# Side-chain replacements in a nanobody against a lipocalin-like protein

The target is a lipocalin-like domain-containing protein from Alphaproteobacteria, and the binder is a 125-residue nanobody.

Target sequence: MLLISAQGHADPGPGGPFHGLSGHWSGAGTITMANGATARIRCKATYAVNATGKSVQQTLRCASDSYRLEINSNVISEGGSLSGSWAEATRGVSGNISGRASGAEIVANVAGGGFTARLDVRIQGERQSVTIRPQGGTDVTAVSIALRKG

Starting nanobody: EVQLVESGGGVVQPGGSLRLSCAASGFTISTYPMYWYRQAAGIERELIAYITFDGRTKYVDSVKGRFTISRDNSENTMYLQMNSLRAEDTGLYYCAREYYLSLLGNEPPQEQLHWGQGTLVTVSS

Structure prediction before any mutation:
Amino acid sequence: MLLISAQGHADPGPGGPFHGLSGHWSGAGTITMANGATARIRCKATYAVNATGKSVQQTLRCASDSYRLEINSNVISEGGSLSGSWAEATRGVSGNISGRASGAEIVANVAGGGFTARLDVRIQGERQSVTIRPQGGTDVTAVSIALRKG
Amino acid sequence: EVQLVESGGGVVQPGGSLRLSCAASGFTISTYPMYWYRQAAGIERELIAYITFDGRTKYVDSVKGRFTISRDNSENTMYLQMNSLRAEDTGLYYCAREYYLSLLGNEPPQEQLHWGQGTLVTVSS
Repeated sequence: MLLISAQGHADPGPGGPFHGLSGHWSGAGTITMANGATARIRCKATYAVNATGKSVQQTLRCASDSYRLEINSNVISEGGSLSGSWAEATRGVSGNISGRASGAEIVANVAGGGFTARLDVRIQGERQSVTIRPQGGTDVTAVSIALRKG
Repeated sequence: EVQLVESGGGVVQPGGSLRLSCAASGFTISTYPMYWYRQAAGIERELIAYITFDGRTKYVDSVKGRFTISRDNSENTMYLQMNSLRAEDTGLYYCAREYYLSLLGNEPPQEQLHWGQGTLVTVSS
């Protein structure tokens, strides 16, 4: 599950690591499968961030001719440590999120229902990149997504 | 539109063999994992075997060593070779495909599968 912190430098201004995420994002990515085949996906993400910027509710929908992913997640940041939950609607699987937000980068692990993965997220202005590396429970070996605000 | 048509069912004595076919149309069979389910009278459908799109096969314990799933991509058809049949193998046999694949590799909920109409296998002693 994808968790994005706001620009993490100690710039004057917004609080909390999730502050700049609020709103709608869209983009595209590539799924790499165990047989080496690739599939393109299109994704839309919506973030609702609380007033302090330390709590976020995310909805992520991705699709292609062959793939569908619908995730809802809730994440809290305390001192850069992330904790939360995720639920994937198409397969009815849910689980937990743990990780860290540091600067413009989030590194997280997700687990539940026999699925585990590492997530790496980088944020640069109104762009973000997401890499998902499943470690088990799927025939997918990598997902790379690029999103833009709007 | 996605269609799956099973055939090859029939009546066979215990210890016998049958080969079921699942002819697919509306998609290329090698681009999805494909599943075989069976349903005995009064029981919900159960997964018995599947083949991944890279050709790896999985079986439940009750059929392992007796059933072999395969596919012929040039005919867009999946097969289930059933050997050493037993009375408890009696039932309707269905092939299935997911509506959409997921990053998650768990068994898809049955309400999210495309189904064929089934082919009846009767093993009578």

The nanobody meets the target with two loops. CDR2 lies against target Met33, Asn35 and Asp139. CDR3 pairs its backbone with target Ser66 and Arg68, covers a largely hydrophobic patch that includes Leu69, Val93 and Phe115, and surrounds Arg91.

All structures and outcomes here are computed, with a model rather than an experiment deciding each comparison. Each mutant is made from and compared with the reference, the best design so far. Numbering runs sequentially along each chain, not by an antibody scheme, and replacements are always in the binder.

## Leu103→Ile

In the Leu103→Ile mutant, the binder's predicted hold on the target is much stronger. Leucine at this CDR3 position rests against target Leu69, Val140 and Val143, with a backbone hydrogen bond to Thr138. Isoleucine keeps all of these and also reaches target Ile31, although that contact does not persist in later models. The side chains are isomers, so the gain probably comes from shape. This mutant becomes the reference.

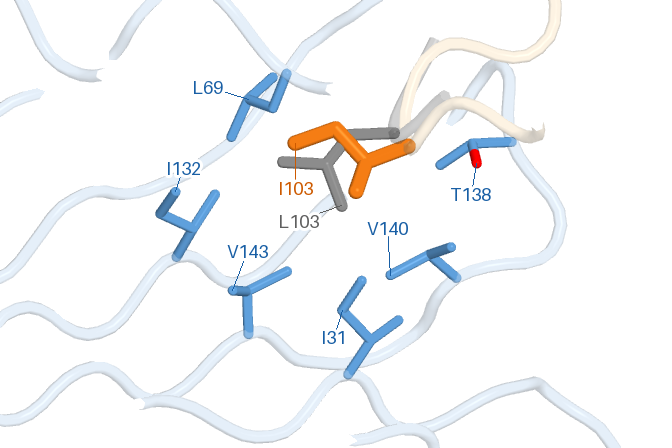
Leu103→Ile, with the old side chain in gray, the new one in orange, and target residues including Ile31, Leu69, Val140 and Val143 in blue. Throughout, dashed lines are the polar contacts of just the one model drawn; the text follows the consensus of the predictions, so the two can differ.

## Asp54→Leu and Leu104→Phe

With Asp54→Leu and Leu104→Phe, interaction with the target is predicted to be favored. In CDR2, Asp54 sits near the like charge of target Asp139. Leucine removes that repulsion and packs against Ala34, Asn35 and Asp139, while its backbone and binder Thr52 gain hydrogen bonds to Asp139.

In CDR3, the larger Phe104 adds target Leu69 and Trp86 to the reference leucine's contacts. Either replacement could account for the gain, which comes despite binder Tyr100 losing its hydrogen bond to target Arg68. Both are carried forward.

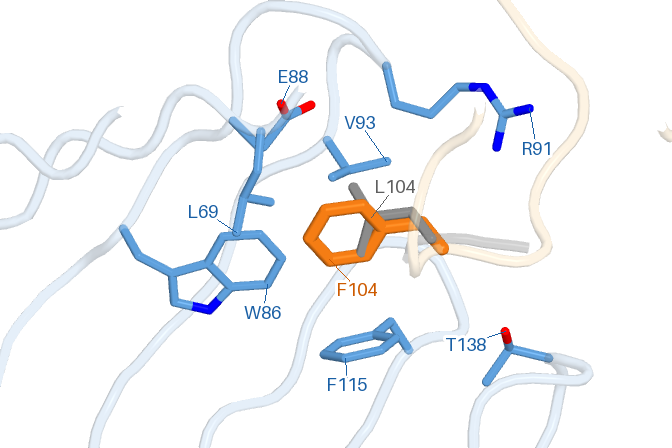
Leu104→Phe among target Leu69, Trp86, Glu88, Val93 and Phe115.

## Phe53→Ile and Gly105→Asp

Relative to the reference, Phe53→Ile with Gly105→Asp makes the modelled interaction stronger. Ile53 still touches target Met33 and adds a backbone hydrogen bond to Asp139. Asp105 trades glycine's backbone bond with target Gly137 for packing against Gly137 and Thr138 and a hydrogen bond to the Thr138 backbone. Both replacements engage the same target loop, and their contributions cannot be separated. Both join the reference.

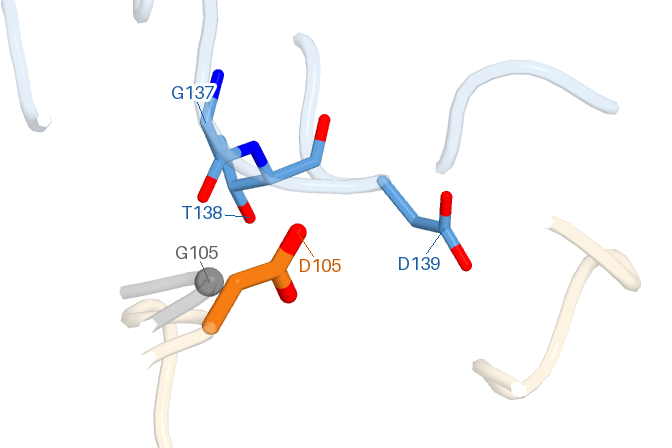
Gly105→Asp beside target Gly137, Thr138 and Asp139.

## Ile103→Asp and Phe104→Asp

For Ile103→Asp with Phe104→Asp, the prediction is sharply reduced binding. In the reference, these residues cover target Leu69, Val140, Trp86, Val93 and Phe115. The mutant cannot be placed reliably, so its contacts are unknown. Burying carboxylates on a nonpolar surface, next to target Glu88, is probably too costly. The reference stands.

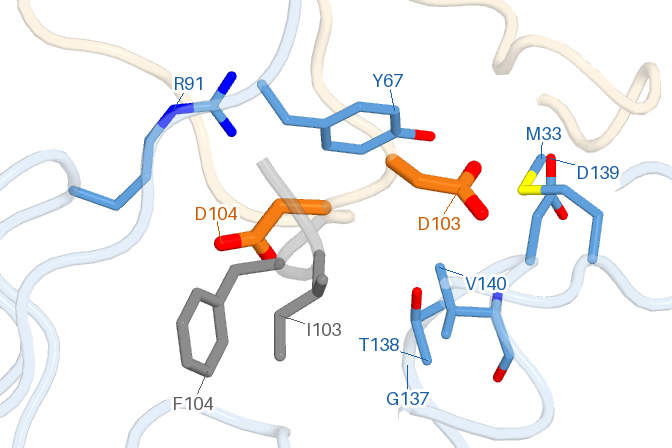
Ile103→Asp and Phe104→Asp laid onto the reference pose, near target Met33, Tyr67, Arg91 and Val140.

## Ser102→Lys

For the binder carrying Ser102→Lys, predicted association is strongly disfavored. The small CDR3 serine fits against target Arg91. Lysine touches both Thr90 and Arg91, but brings its positive charge close to the arginine's. Repulsion, crowding or both may explain the loss, which here traces to a single replacement. Ser102 stays.

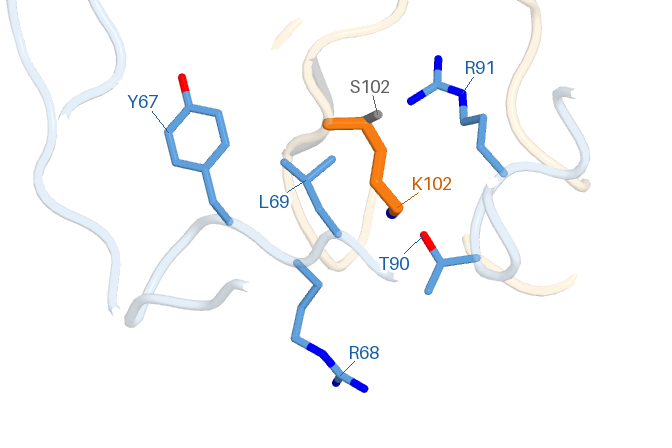
Ser102→Lys next to target Thr90 and Arg91.

## Leu101→Thr and Asp105→Leu

In the mutant with Leu101→Thr and Asp105→Leu, the computed hold is much weaker. Thr101 preserves the backbone pairing with target Ser66 and Arg68 and still touches Tyr67, but no longer packs against Ser66. Leucine's side chain at 105 cannot hydrogen-bond to target Thr138. Binder Ile53 and Leu54 also lose their backbone bonds to target Asp139, suggesting that the disturbance spreads to CDR2. Neither replacement is kept.

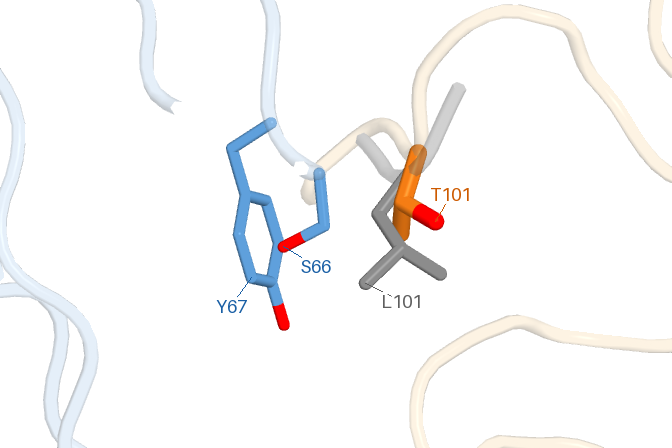
Leu101→Thr against target Ser66 and Tyr67.

## Leu101→His, Asp105→Lys and Asn106→Tyr

With Leu101→His, Asp105→Lys and Asn106→Tyr, interaction is expected to be strongly disfavored. No dependable binding arrangement emerges. The mutant puts a polar ring where leucine meets target Tyr67, reverses the charge beside Thr138, and enlarges a residue that hydrogen-bonds to Arg91. Any of these could be responsible, and the reference is unchanged.

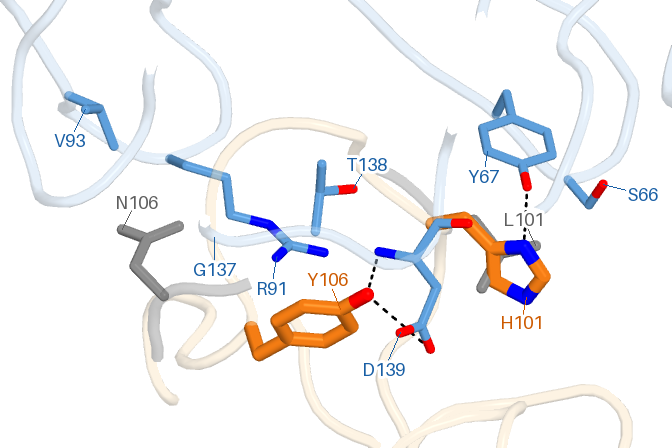
Asn106→Tyr and Leu101→His with target Ser66, Tyr67, Arg91 and Val93.

## Glu98→Asp, Asp105→Asn and Pro109→Ile

Compared with the reference, Glu98→Asp, Asp105→Asn and Pro109→Ile make the predicted interaction weaker. Locally, little seems lost: Asp98 retains the salt bridge to target Arg91, Ile109 packs against that arginine, and Asn105 bonds to the backbone of Gly137 instead of Thr138. The cost may lie elsewhere, as binder Ile53, Arg56 and Asn106 give up contacts with target Asp139, Thr138 and Arg91, respectively. The mutant is set aside.

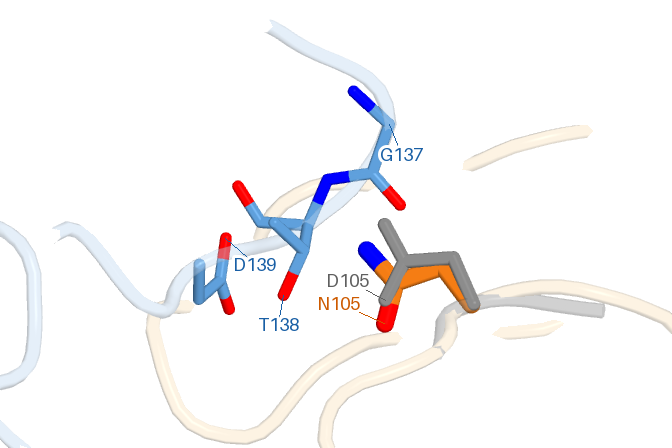
Asp105→Asn beside target Gly137, Thr138 and Asp139.

## Leu54→Val and Ser102→Met

For Leu54→Val with Ser102→Met, the prediction is greatly reduced binding. Val54 touches the same residues as leucine, but positions 53 and 54 lose their backbone bonds to target Asp139. Met102 extends beyond target Arg91 to Leu69, Glu88 and Thr90, so a wider reach need not mean a better fit. Together with the lysine result, this hints that position 102 suits a small residue, though valine may share the blame. Neither is retained.

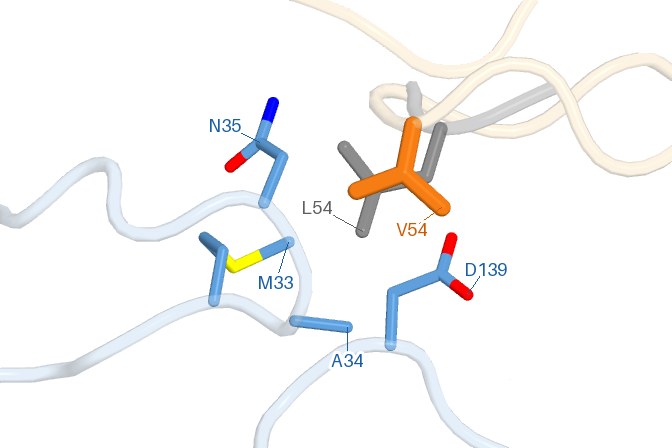
Leu54→Val against target Met33, Ala34, Asn35 and Asp139.

## Ile53→Pro and Leu101→Ile

For the binder carrying Ile53→Pro and Leu101→Ile, modelled association is disfavored. Ile101 reproduces leucine's contacts, whereas Pro53 loses both the packing against target Met33 and the backbone bond to Asp139. Proline has no amide hydrogen and restricts the backbone, making it the likelier cause. The reference stays.

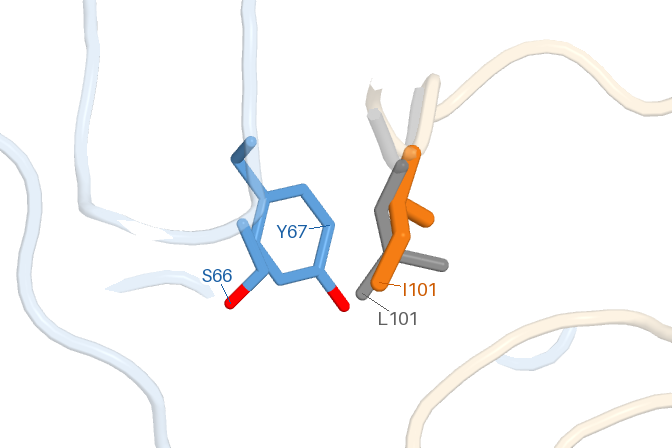
Leu101→Ile against target Ser66 and Tyr67.

## Arg56→Asn and Phe104→Lys

In the mutant with Arg56→Asn and Phe104→Lys, the predicted hold is far weaker. The model finds no trustworthy placement, so only the old contacts offer clues. Asparagine cannot reproduce the salt bridge from Arg56 to target Asp139, and lysine would bring a charge to the patch around Trp86, Val93 and Phe115. Both replacements are dropped.

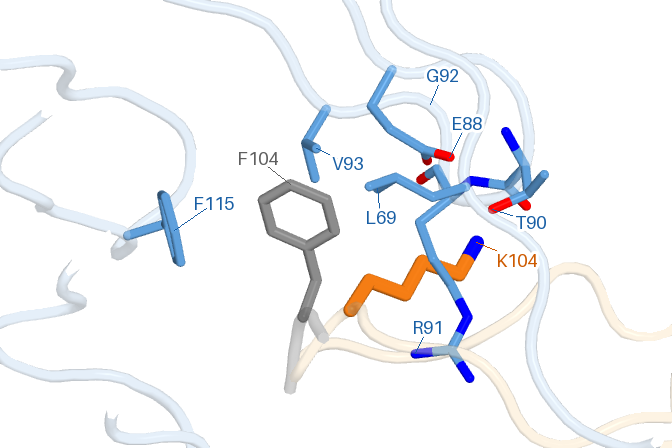
Phe104→Lys laid onto the reference pose, among target Leu69, Glu88, Arg91, Val93 and Phe115.

## Glu98→Pro, Asn106→Asp and Glu111→Asp

With Glu98→Pro, Asn106→Asp and Glu111→Asp, all in CDR3, interaction is predicted to be favored. Pro98 gives up the salt bridge to target Arg91. Asp106 keeps its own backbone bond to Arg91, loses the bond to that residue's backbone, and shifts its packing to Val93. Position 111 makes no lasting contact in either form, and binder Tyr100 exchanges a hydrogen bond to target Arg68 for a backbone bond to Arg91.

These contacts do not readily explain the gain, although proline might help set the loop's shape. All three replacements enter the reference.

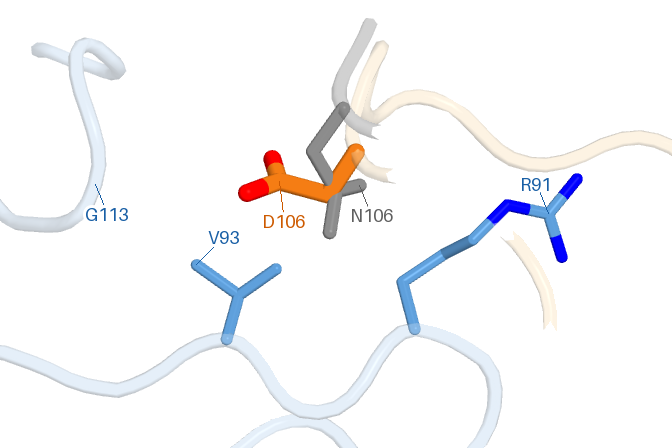
Asn106→Asp near target Arg91, Val93 and Gly113.

## Asp105→His and Asp106→Thr

Relative to the new reference, Asp105→His with Asp106→Thr makes the computed interaction weaker. Where Asp105 rests on target Gly137, histidine bonds to that residue's backbone and touches Thr138. Thr106 keeps aspartate's contacts. Nothing here clearly accounts for the decline, though removing negative charge near target Arg91 may contribute. Both aspartates remain.

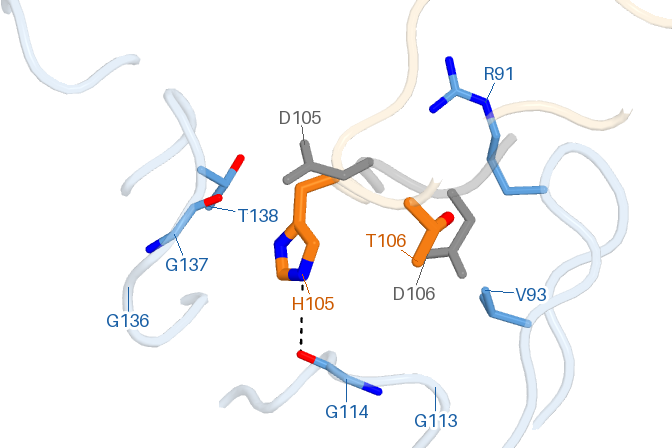
Asp105→His and Asp106→Thr with target Arg91, Val93, Gly137 and Thr138.

## Asp106→Asn and Glu107→Arg

For Asp106→Asn with Glu107→Arg, the prediction is essentially unchanged binding. Asn106 keeps the contacts with target Arg91 and Val93 and adds a hydrogen bond to the Gly113 backbone. Residue 107 only grazes Arg91, whichever charge it carries. Negative charge at these two positions therefore seems dispensable, unless opposing effects cancel. The reference is retained.

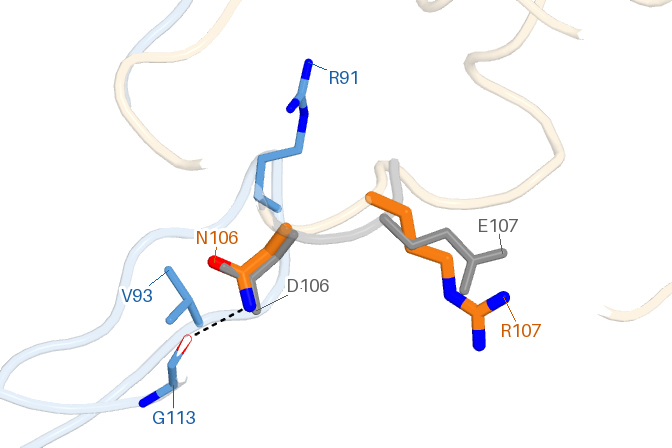
Asp106→Asn and Glu107→Arg near target Arg91, Val93 and Gly113.

## Leu54→Ser, Tyr100→Lys and Leu101→Arg

For the binder carrying Leu54→Ser, Tyr100→Lys and Leu101→Arg, predicted association is strongly disfavored. Each adds hydrogen bonding to the target: Ser54 with Asp139, Lys100 with the backbone of Ser64 and Asp65, and Arg101 with Tyr67. However, serine gives up leucine's packing against Met33, Ala34 and Asn35, and the new positive charges lie near target Arg68. Exposed hydrogen bonds compete with water and may not repay those costs. None is carried forward.

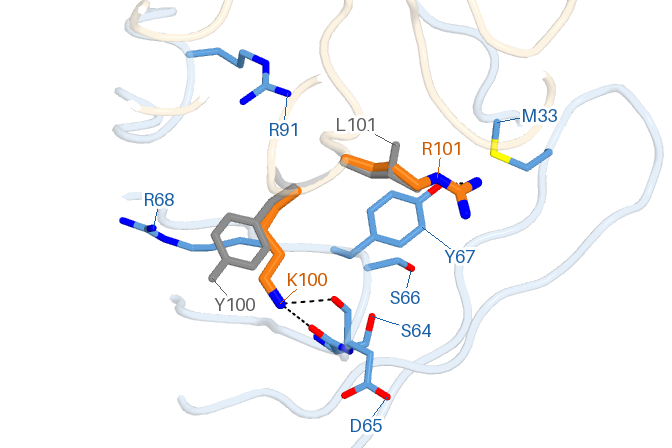
Tyr100→Lys and Leu101→Arg along target Ser64, Asp65, Ser66, Tyr67 and Arg68.

## Leu54→Asn and Phe104→Leu

In the mutant with Leu54→Asn and Phe104→Leu, the modelled hold is much weaker. Asn54 hydrogen-bonds to target Asn35 but leaves Met33 and Ala34, while Leu104 falls short of Leu69 and Trp86. Both loops lose nonpolar contact, a plausible cause that cannot be divided between them. Leu54 and Phe104 stay.

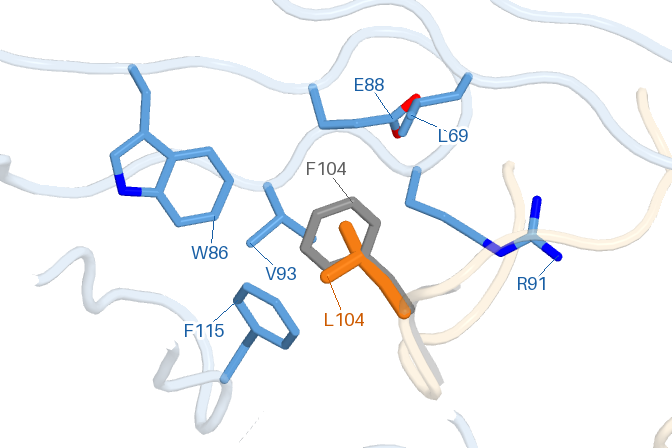
Phe104→Leu among target Leu69, Trp86, Val93 and Phe115.

## Ile53→Pro and Phe104→Tyr

With Ile53→Pro and Phe104→Tyr, interaction is expected to be disfavored. Proline again loses target Met33 and the backbone bond to Asp139. Tyr104 keeps target Trp86, Glu88 and Phe115 but exchanges Leu69 and Val93 for Arg91, perhaps shifting to accommodate its hydroxyl. With proline present, tyrosine's own effect is uncertain. The reference holds.

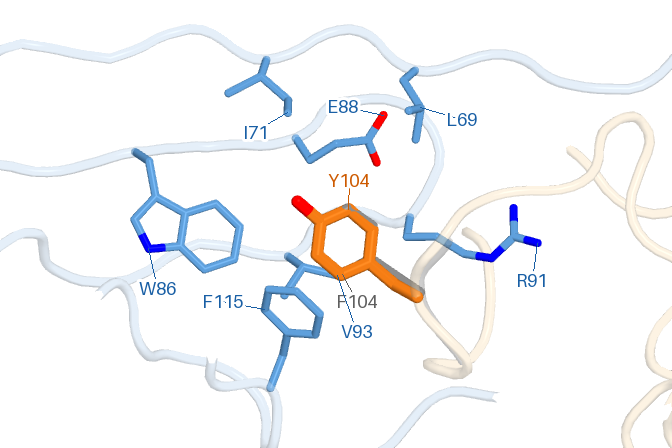
Phe104→Tyr among target Leu69, Trp86, Glu88, Arg91 and Phe115.

## Ile53→Phe and Asp105→Gly

Relative to the reference, Ile53→Phe with Asp105→Gly makes the predicted interaction much weaker. Both restore starting residues. Phe53 matches isoleucine's contacts, but Gly105 leaves target Gly137, and neighboring binder Asp106 loses Arg91 and Val93. Glycine's flexibility may loosen this stretch of CDR3, though an effect of phenylalanine cannot be excluded. Neither is adopted.

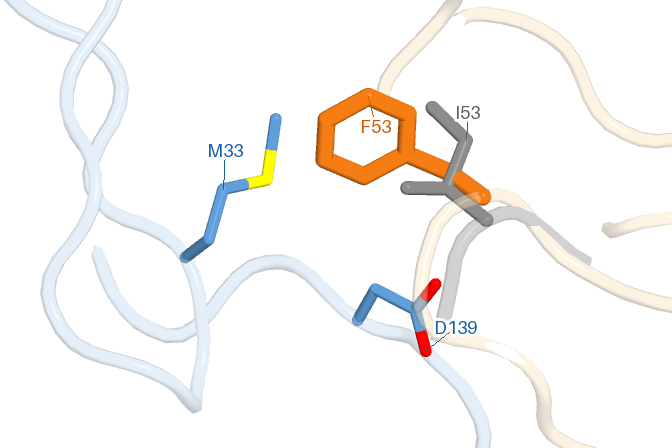
Ile53→Phe beside target Met33 and Asp139.

## The resulting design

The best design overall carries Phe53→Ile, Asp54→Leu, Glu98→Pro, Leu103→Ile, Leu104→Phe, Gly105→Asp, Asn106→Asp and Glu111→Asp. Its predicted binding is far better than that of the starting nanobody, and its interface is modelled with confidence.

Final sequence: EVQLVESGGGVVQPGGSLRLSCAASGFTISTYPMYWYRQAAGIERELIAYITILGRTKYVDSVKGRFTISRDNSENTMYLQMNSLRAEDTGLYYCARPYYLSIFDDEPPQDQLHWGQGTLVTVSS

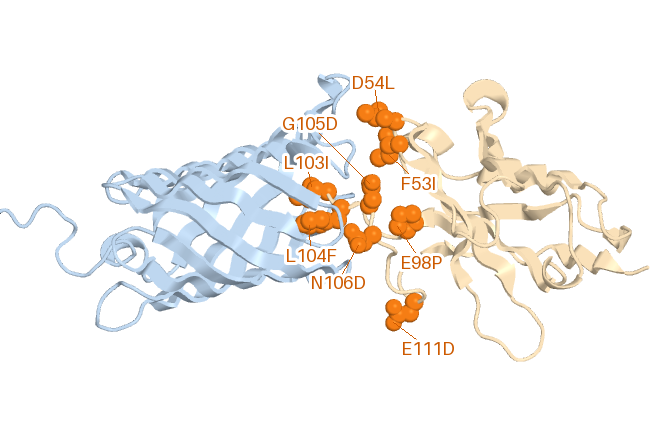
The whole final complex, with the target in pale blue, the binder in pale orange and side chains that differ from the start as orange spheres.

## What this target wants from a binder

The predictions favor a hydrophobic center in CDR3: isoleucine at 103 against target Leu69, Val140 and Val143, and phenylalanine at 104 against Leu69, Trp86, Val93 and Phe115. Only the isoleucine's benefit is shown in isolation. Nearby, they favor Tyr100 and Leu101 along target Ser66 to Arg68, a small serine at 102 beside Arg91, and aspartate at 105 against Gly137. Binder positions 106 and 107 appear more tolerant.

In CDR2, they favor aliphatic residues at 53 and 54 that cover target Met33 while their backbones bond to Asp139. Binder Thr52 and Arg56 complete the setting for that aspartate with a hydrogen bond and a salt bridge.

The clearest thing to avoid is lysine at 102. Combined replacements also argue against charge at 103 or 104, bulk at 102, proline at 53, polar residues at 54 or 101, and giving up Asp105. Extra hydrogen bonds are no assurance of better predicted binding when hydrophobic packing is lost in exchange.